Designing a nanobody against a Nocardia DUF4440 domain-containing protein

Target sequence: MSASDSLDPVAEVEHVHALLSAWLGTDADQQVLEQFAATQHDSFSMVTLDGARVSQSELLSGLRRAKNSRPGLDIEIDDVELLLVEGSVTVVRFLERHHFDGKHTDRRSTAVLTTDGAPPRYRWRIIQETAVPTD

Starting nanobody, numbered sequentially along the chain: QVQLVETGGGLVQPGGSLRLSCTASGFTGKINEATWYRQAPGKQRELVAVINTIFDAINYTDSVRGRFTISRDNTKNMVYLQMNSLKPEDTAVYYCNVGGLDSWGQGTQVTVSS

Here is the predicted structure of the unmutated complex.
């Protein structure tokens, strides 16, 4: 049994986005940002809706300036697909629905997670986002 | 190396408007985050507005919310600050920043007085 077999990728995707919505959507304790940062692999990067490549340091620097910048933001996760589990690598795809100011915007994201540590945990290595029309 | 140039400041009466512009010469790629700061004489530089497309986040310090609007033009690597209903307490040198750079431009002076 690989370490990743005992982990729940749906719970992981939901947890990480709950940390993010708490940070962006409330006057959260600094520990929330620390917990979010701890989910990331040291080599984390993402591709945004605008096609920009963002490093871990750029992401975290931006988050420090964005606390409670979207009061009441709620991020709903749906349609989690487990695309691949191979060794310590897990690939997932999921829908993110961002509820804010009475409206929502959707994105479908593909993420690469790795497993390490004792007890084992996921580390987010890569995420790429694609906008989904809301109609 | 990126050079930041702020323009659009000036002297206006209370209730007036100004539009500040920021050019990030030498910046490659898309601007994912842009900020405006201001510094009044004898005070620390304070955040005024931030726009971040990574998080769909736009935030303003409370004293300017509803009066100022930050925006950007990705095709021109330009950042703007539309300032309406200006008050004497908005008097300061305004600075932009992109991507969290450690370098700063000279800023643009905004003076609001009757």
């Amino acid at each position: 049994m690989s370490a990743s077999d005992s982990l729940d990728p749906v719970a992981e995707v939901e947890h990480v986005h709950a940390l993010l919505s708490a940070w962006l959507g409330t006057d959260a304790d600094q520990q929330v940002l620390e917990q979010f940062a701890a989910t990331q692999h040291d080599s984390f990067s993402m591709v945004t809706l605008d096609g920009a490549r963002v490093s871990q340091s750029e992401l975290l620097s931006g988050l420090r300036r964005a606390k409670n910048s979207r009061p009441g933001l709620d991020i709903e996760i749906d349609d989690v697909e487990l695309l691949l589990v191979e060794g310590s690598v897990t690939v997932v795809r999921f829908l993110e629905r961002h509820h804010f100011d009475g409206k929502h915007t959707d994105r479908r994201s593909t993420a690469v997670l790795t497993t390490d540590g004792a007890p084992p945990r996921y580390r987010w290595r890569i995420i790429q986002e694609t906008a989904v029309p809301t109609d | 190396q990126v050079q930041l140039v702020e323009t659009g400041g000036g002297l206006v009466q209370p209730g007036g408007s100004l539009r500040l512009s920021c050019t990030a010469s030498g910046f490659t790629g898309k601007i994912n985050e842009a900020t405006w700061y201001r510094q009044a004489p004898g005070k620390q530089r304070e955040l005024v507005a931030v726009i971040n497309t990574i998080f769909d986040a736009i935030n303003y310090t409370d004293s300017v919310r509803g009066r100022f609007t930050i925006s950007r033009d990705n095709t021109k690597n330009m950042v703007y600050l539309q300032m309406n209903s200006l008050k004497p307490e908005d008097t300061a040198v305004y600075y932009c920043n992109v991507g969290g750079l450690d370098s700063w431009g000279q800023g643009t002076q905004v003076t609001v007085s009757s």

Every structure and binding outcome described here is computed rather than measured.

What happens when the first round introduces p.Asn32Phe into the nanobody's CDR1? Predicted affinity increases. Asn32 only grazes the target's Ala52, Arg53 and Val54, whereas Phe32 rests against Ala52, Val54 and Glu58. The ring probably covers a largely nonpolar patch that the small amide leaves exposed. This variant becomes the working design.

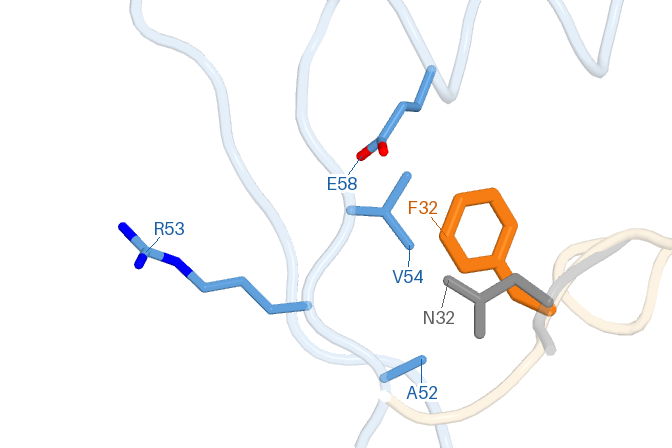
The p.Asn32Phe site with target Ala52, Arg53, Val54 and Glu58, showing the old side chain in gray, the new in orange and target residues in blue. Each close-up shows one of several predicted models, with close polar atoms joined by dashes; the text follows the consensus of the predictions, so the two can differ.

How does p.Gly100Asp in CDR3 fare? Predicted affinity stays about level. Gly100 has no lasting contact, while Asp100 hydrogen-bonds to the target's Ser61. That bond may merely replace bonds to water, and the mutation is not kept.

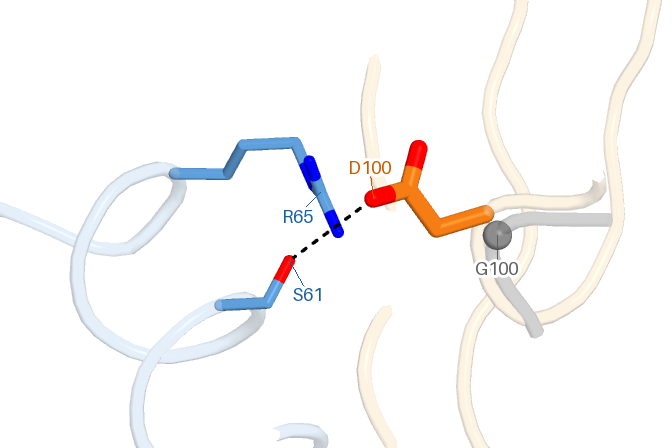
The p.Gly100Asp site with target Ser61 and Arg65.

What follows from combining p.Ile54Trp, p.Asp56Tyr and p.Asn59Trp in CDR2? Predicted affinity decreases sharply, and the variant cannot be placed reliably on the target. In the working design, Ile54 lies against the target's Met46, Val54 and Leu59, Asp56 forms salt bridges with Arg70 and Arg107, and Asn59 hydrogen-bonds to the backbone of Arg65 and Lys67. Three bulky aromatics could crowd this surface while removing a useful charge, but their effects cannot be separated. All three are dropped.

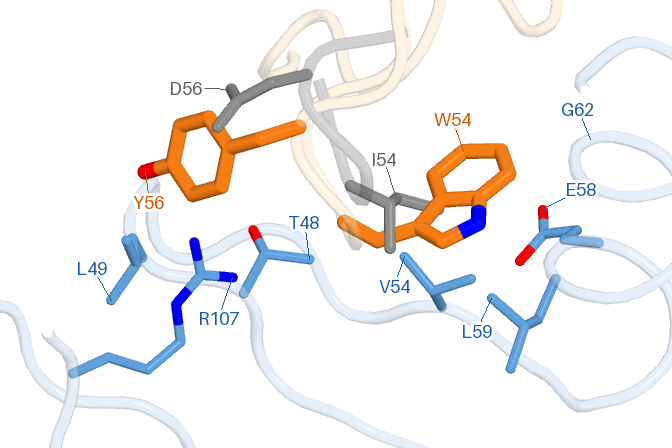
The p.Ile54Trp and p.Asp56Tyr sites with target residues including Thr48, Val54, Leu59 and Arg107.

What does p.Glu33Thr do in CDR1? It brings a large decrease in predicted affinity and leaves the binding mode uncertain. Glu33 forms a salt bridge with the target's Arg65. Threonine is shorter and neutral, so losing that pairing is the likely cause. Glu33 stays.

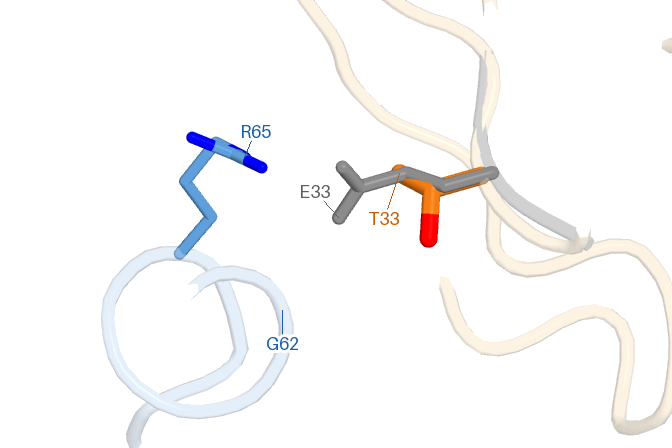
The p.Glu33Thr variant laid onto the earlier design's pose, with target Gly62 and Arg65.

How does the design respond to p.Gly29Asn, also in CDR1? Predicted affinity increases substantially. Gly29 makes no consistent contact, but Asn29 lies along the target's Arg53 and hydrogen-bonds to its backbone. The nanobody's Lys30 also gains contact with target Gly51. The amide seems to fasten the loop to this strand, and it joins Phe32 in the working design.

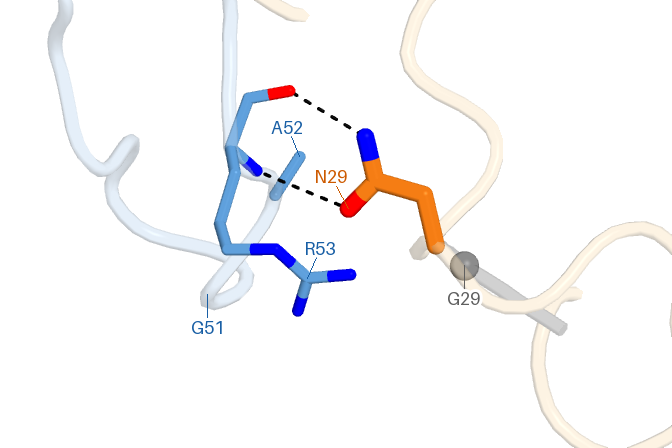
The p.Gly29Asn site with target Gly51, Ala52 and Arg53.

With Asn29 in place, what comes of p.Gly100Asp? Predicted affinity is again essentially unchanged. Where glycine just brushes the target's Arg65, aspartate forms a salt bridge with it and a hydrogen bond to Ser61. The nanobody's Lys30 meanwhile trades target Gly51 for Asp50. Since Glu33 already pairs with Arg65, a second acid may add little. Gly100 is retained.

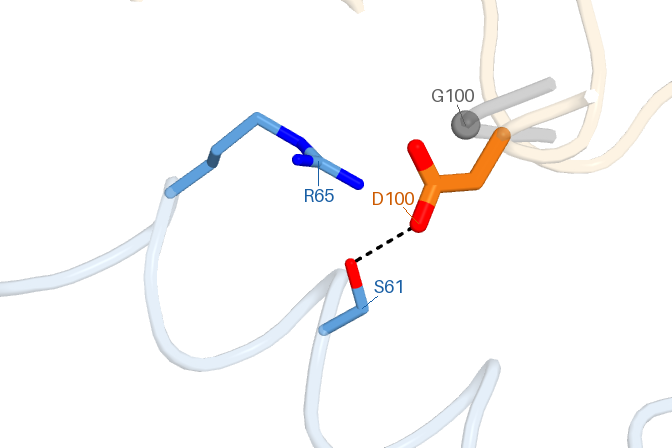
The p.Gly100Asp site in the Asn29 design, with target Ser61 and Arg65.

What is the joint effect of p.Phe55Met and p.Ile58Asp in CDR2 and p.Gly100Ser in CDR3? Predicted affinity decreases steeply. Phe55 nestles among the target's Leu24, Leu59, Gly62 and Leu63; Met55 loses Leu59 and reaches Ala66 instead. Asp58, like Ile58, only skims target Ser69, and the nanobody's Asn59 loses its contact with that serine. Ser100 adds a hydrogen bond to target Arg65. A poorer fit of flexible methionine among the leucines is plausible, though this round cannot single it out. None is adopted.

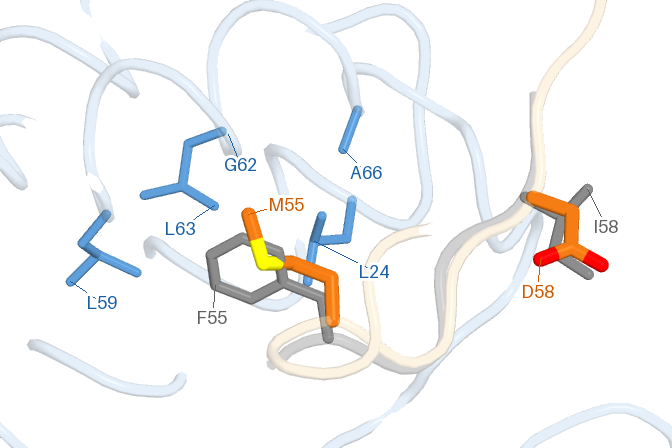
The p.Phe55Met and p.Ile58Asp sites with target Leu24, Leu59, Gly62, Leu63 and Ala66.

Where do p.Lys30Val and p.Glu33Gly in CDR1, together with p.Phe55Pro in CDR2, lead? The result is a large decrease in predicted affinity, with no dependable model of the complex. The replaced side chains supply contacts with the target's Gly51 and Ala52, the salt bridge to Arg65, and the ring among the leucines, respectively. Glycine and proline may also distort the loops. No one mutation can be blamed, and the working design stands.

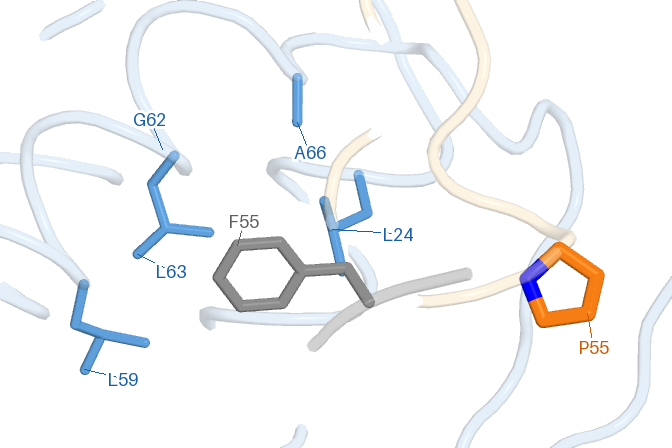
The p.Phe55Pro site, with the variant laid onto the earlier design's pose, beside target Leu24, Leu59, Gly62, Leu63 and Ala66.

What about p.Asn29Asp in CDR1? Predicted affinity decreases. Asn29 touches the target's Arg53 and bonds to its backbone, while Asp29 holds no lasting contact, despite the nearby positive charge. Asparagine can donate a hydrogen bond and aspartate ordinarily cannot, which may explain why such similar shapes behave differently. Asn29 remains.

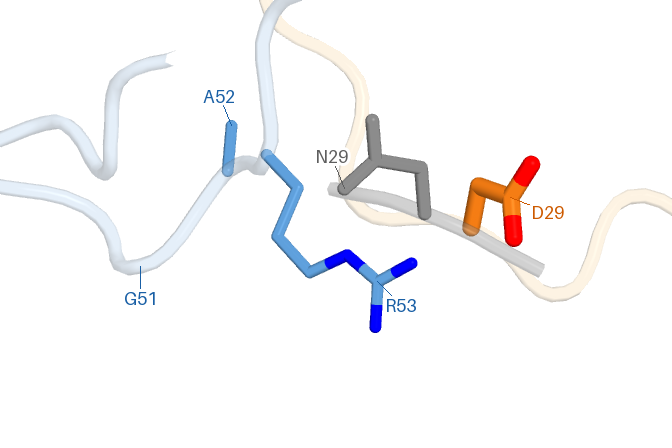
The p.Asn29Asp site with target Gly51, Ala52 and Arg53.

How does p.Ala57Phe in CDR2 compare with the working design? There is little change in predicted affinity. Alanine sits at the fringe of the target's Ala66, Ser69 and Arg70, while phenylalanine presses against Arg65, Ala66 and Ser69. However, the nanobody's Val50 loses target Arg65, and its Ile54 loses Met46 and Leu59. Gains and losses appear to cancel, and Ala57 stays.

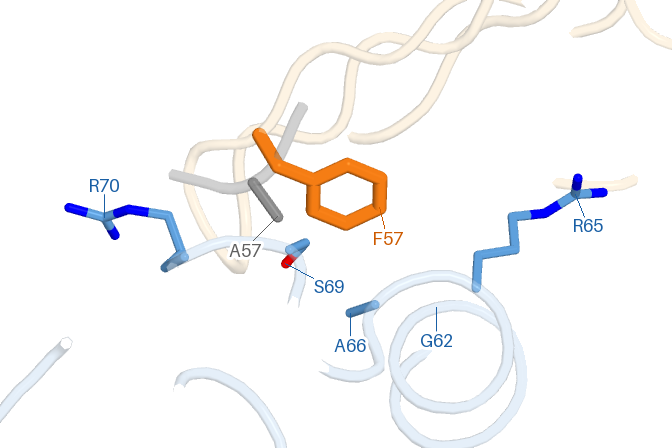
The p.Ala57Phe site with target Gly62, Arg65, Ala66, Ser69 and Arg70.

What results from p.Phe55Ile in CDR2? A decrease in predicted affinity follows. Ile55 keeps the target's Leu24 and Leu63 and the backbone hydrogen bond to Arg70, but no longer reaches Leu59 or Gly62. New contacts from the nanobody's Ile54 to target Thr48 and Arg107 do not compensate. Isoleucine is hydrophobic but probably too small to fill this pocket, so Phe55 is kept.

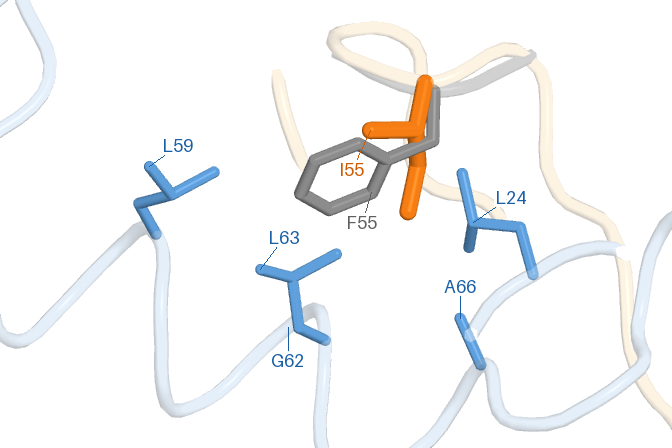
The p.Phe55Ile site with target Leu24, Leu59, Gly62, Leu63 and Ala66.

And p.Phe55Asn at the same position? Predicted affinity decreases greatly. Of phenylalanine's target partners only Leu24 remains, and the backbone bond to Arg70 disappears. A small polar amide presumably suits the leucine-lined pocket even less than isoleucine does. The mutation is discarded.

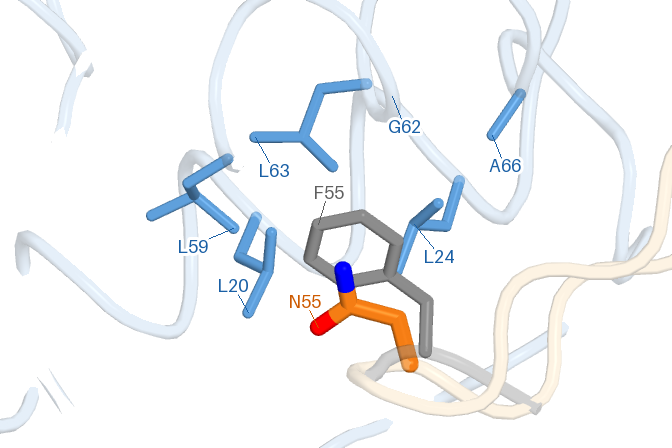
The p.Phe55Asn site with target Leu20, Leu24, Leu59, Gly62, Leu63 and Ala66.

What does p.Val50Tyr bring to CDR2? Predicted affinity holds roughly steady. Both side chains lean on the target's Arg65. Elsewhere, the nanobody's Thr28 and Asn74 gain hydrogen bonds to target Arg53 and Asp50, respectively, while its Ile54 loses Met46 and Leu59 and its Asp56 loses the Arg107 salt bridge. The larger residue seems to shift contacts around without net benefit, and Val50 remains.

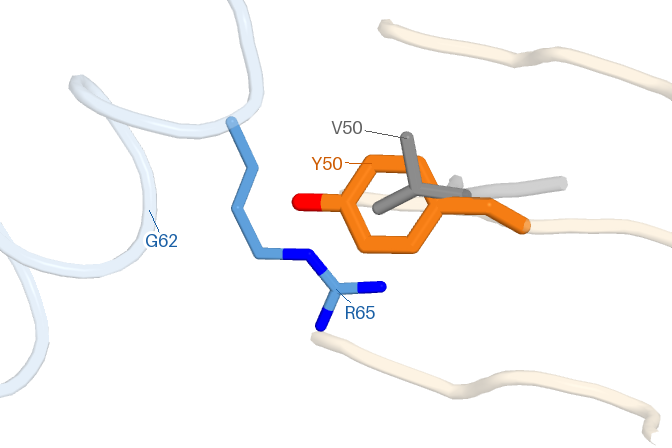
The p.Val50Tyr site with target Gly62 and Arg65.

How does p.Glu33Leu in CDR1 turn out? The decrease in predicted affinity is large. The salt bridge to the target's Arg65 gives way to glancing contacts with Ser61, Gly62 and Arg65. The nanobody's Asn52 gains a hydrogen bond to the backbone of target Gly62, but its Val50, Ile54 and Asp56 each lose a contact. Leucine is closer to glutamate in size than threonine is, so the two results point to the missing charge. Glu33 is preserved.

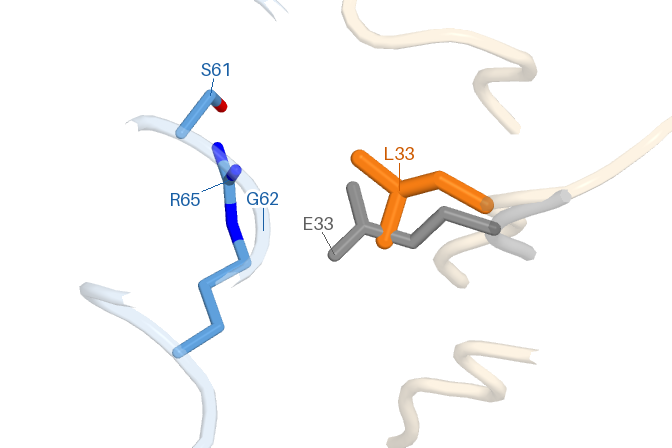
The p.Glu33Leu site with target Ser61, Gly62 and Arg65.

What happens with p.Ile54Val in CDR2 plus p.Gly99Asn and p.Leu101Thr in CDR3? Predicted affinity increases. The nanobody's Val54 keeps target Met46 but gives up the isoleucine's contacts with target Val54 and Leu59. Asn99 comes faintly into contact with target Glu58, which Gly99 does not, and position 101 has no stable partner before or after. The contacts do not explain the gain, and no single mutation can be credited. All three enter the working design.

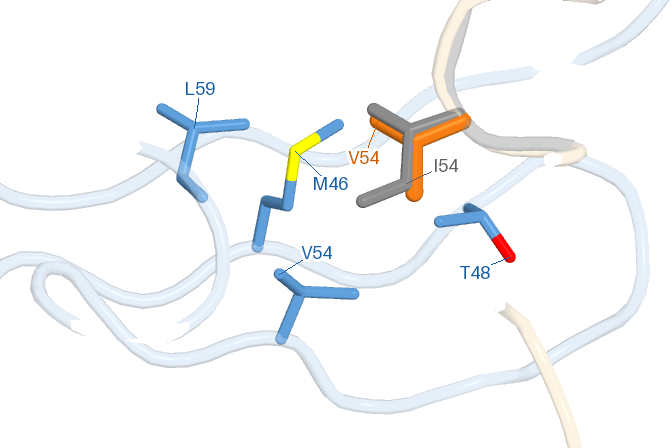
The p.Ile54Val site with target Met46, Thr48, Val54 and Leu59.

This is the best design overall, carrying p.Gly29Asn, p.Asn32Phe, p.Ile54Val, p.Gly99Asn and p.Leu101Thr. Its predicted affinity is far above that of the starting nanobody, and its interface is modelled with confidence.

Final sequence: QVQLVETGGGLVQPGGSLRLSCTASGFTNKIFEATWYRQAPGKQRELVAVINTVFDAINYTDSVRGRFTISRDNTKNMVYLQMNSLKPEDTAVYYCNVNGTDSWGQGTQVTVSS

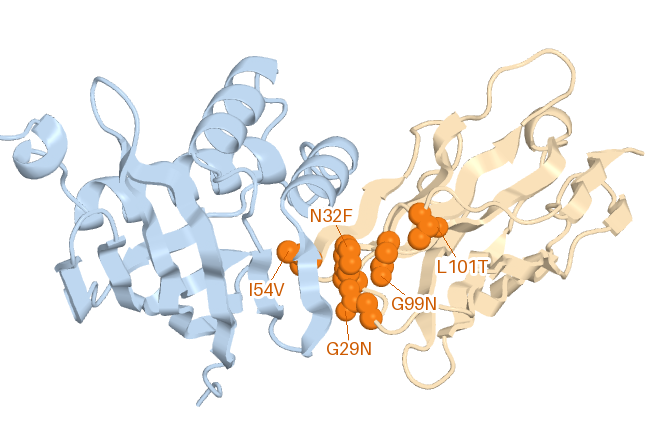
The whole final complex, with the target in pale blue, the nanobody in pale orange and side chains that differ from the start as orange spheres.

For this target, the predictions favor a binder that engages mainly through CDR1 and CDR2. They favor phenylalanine at position 55 to fill the pocket formed by the target's Leu24, Leu59, Gly62 and Leu63, and glutamate at 33 to pair with Arg65. Along the neighboring target strand, they favor a neutral amide at 29 for the backbone of Arg53 and an aromatic ring at 32 over Ala52 and Val54. The best design also keeps a small hydrophobic residue at 54 against target Met46, Asp56 paired with target Arg107, Asn59 bonded to the target backbone, and framework Arg72 paired with target Asp50, although none of these is tested alone.

The predictions argue against removing the charge at binder position 33, adding one at 29, putting smaller or polar residues at 55, or loading 54, 56 and 59 with aromatics all at once. Extra bulk at 50 or 57 and an acid at 100 create new contacts but bring no clear gain in predicted affinity.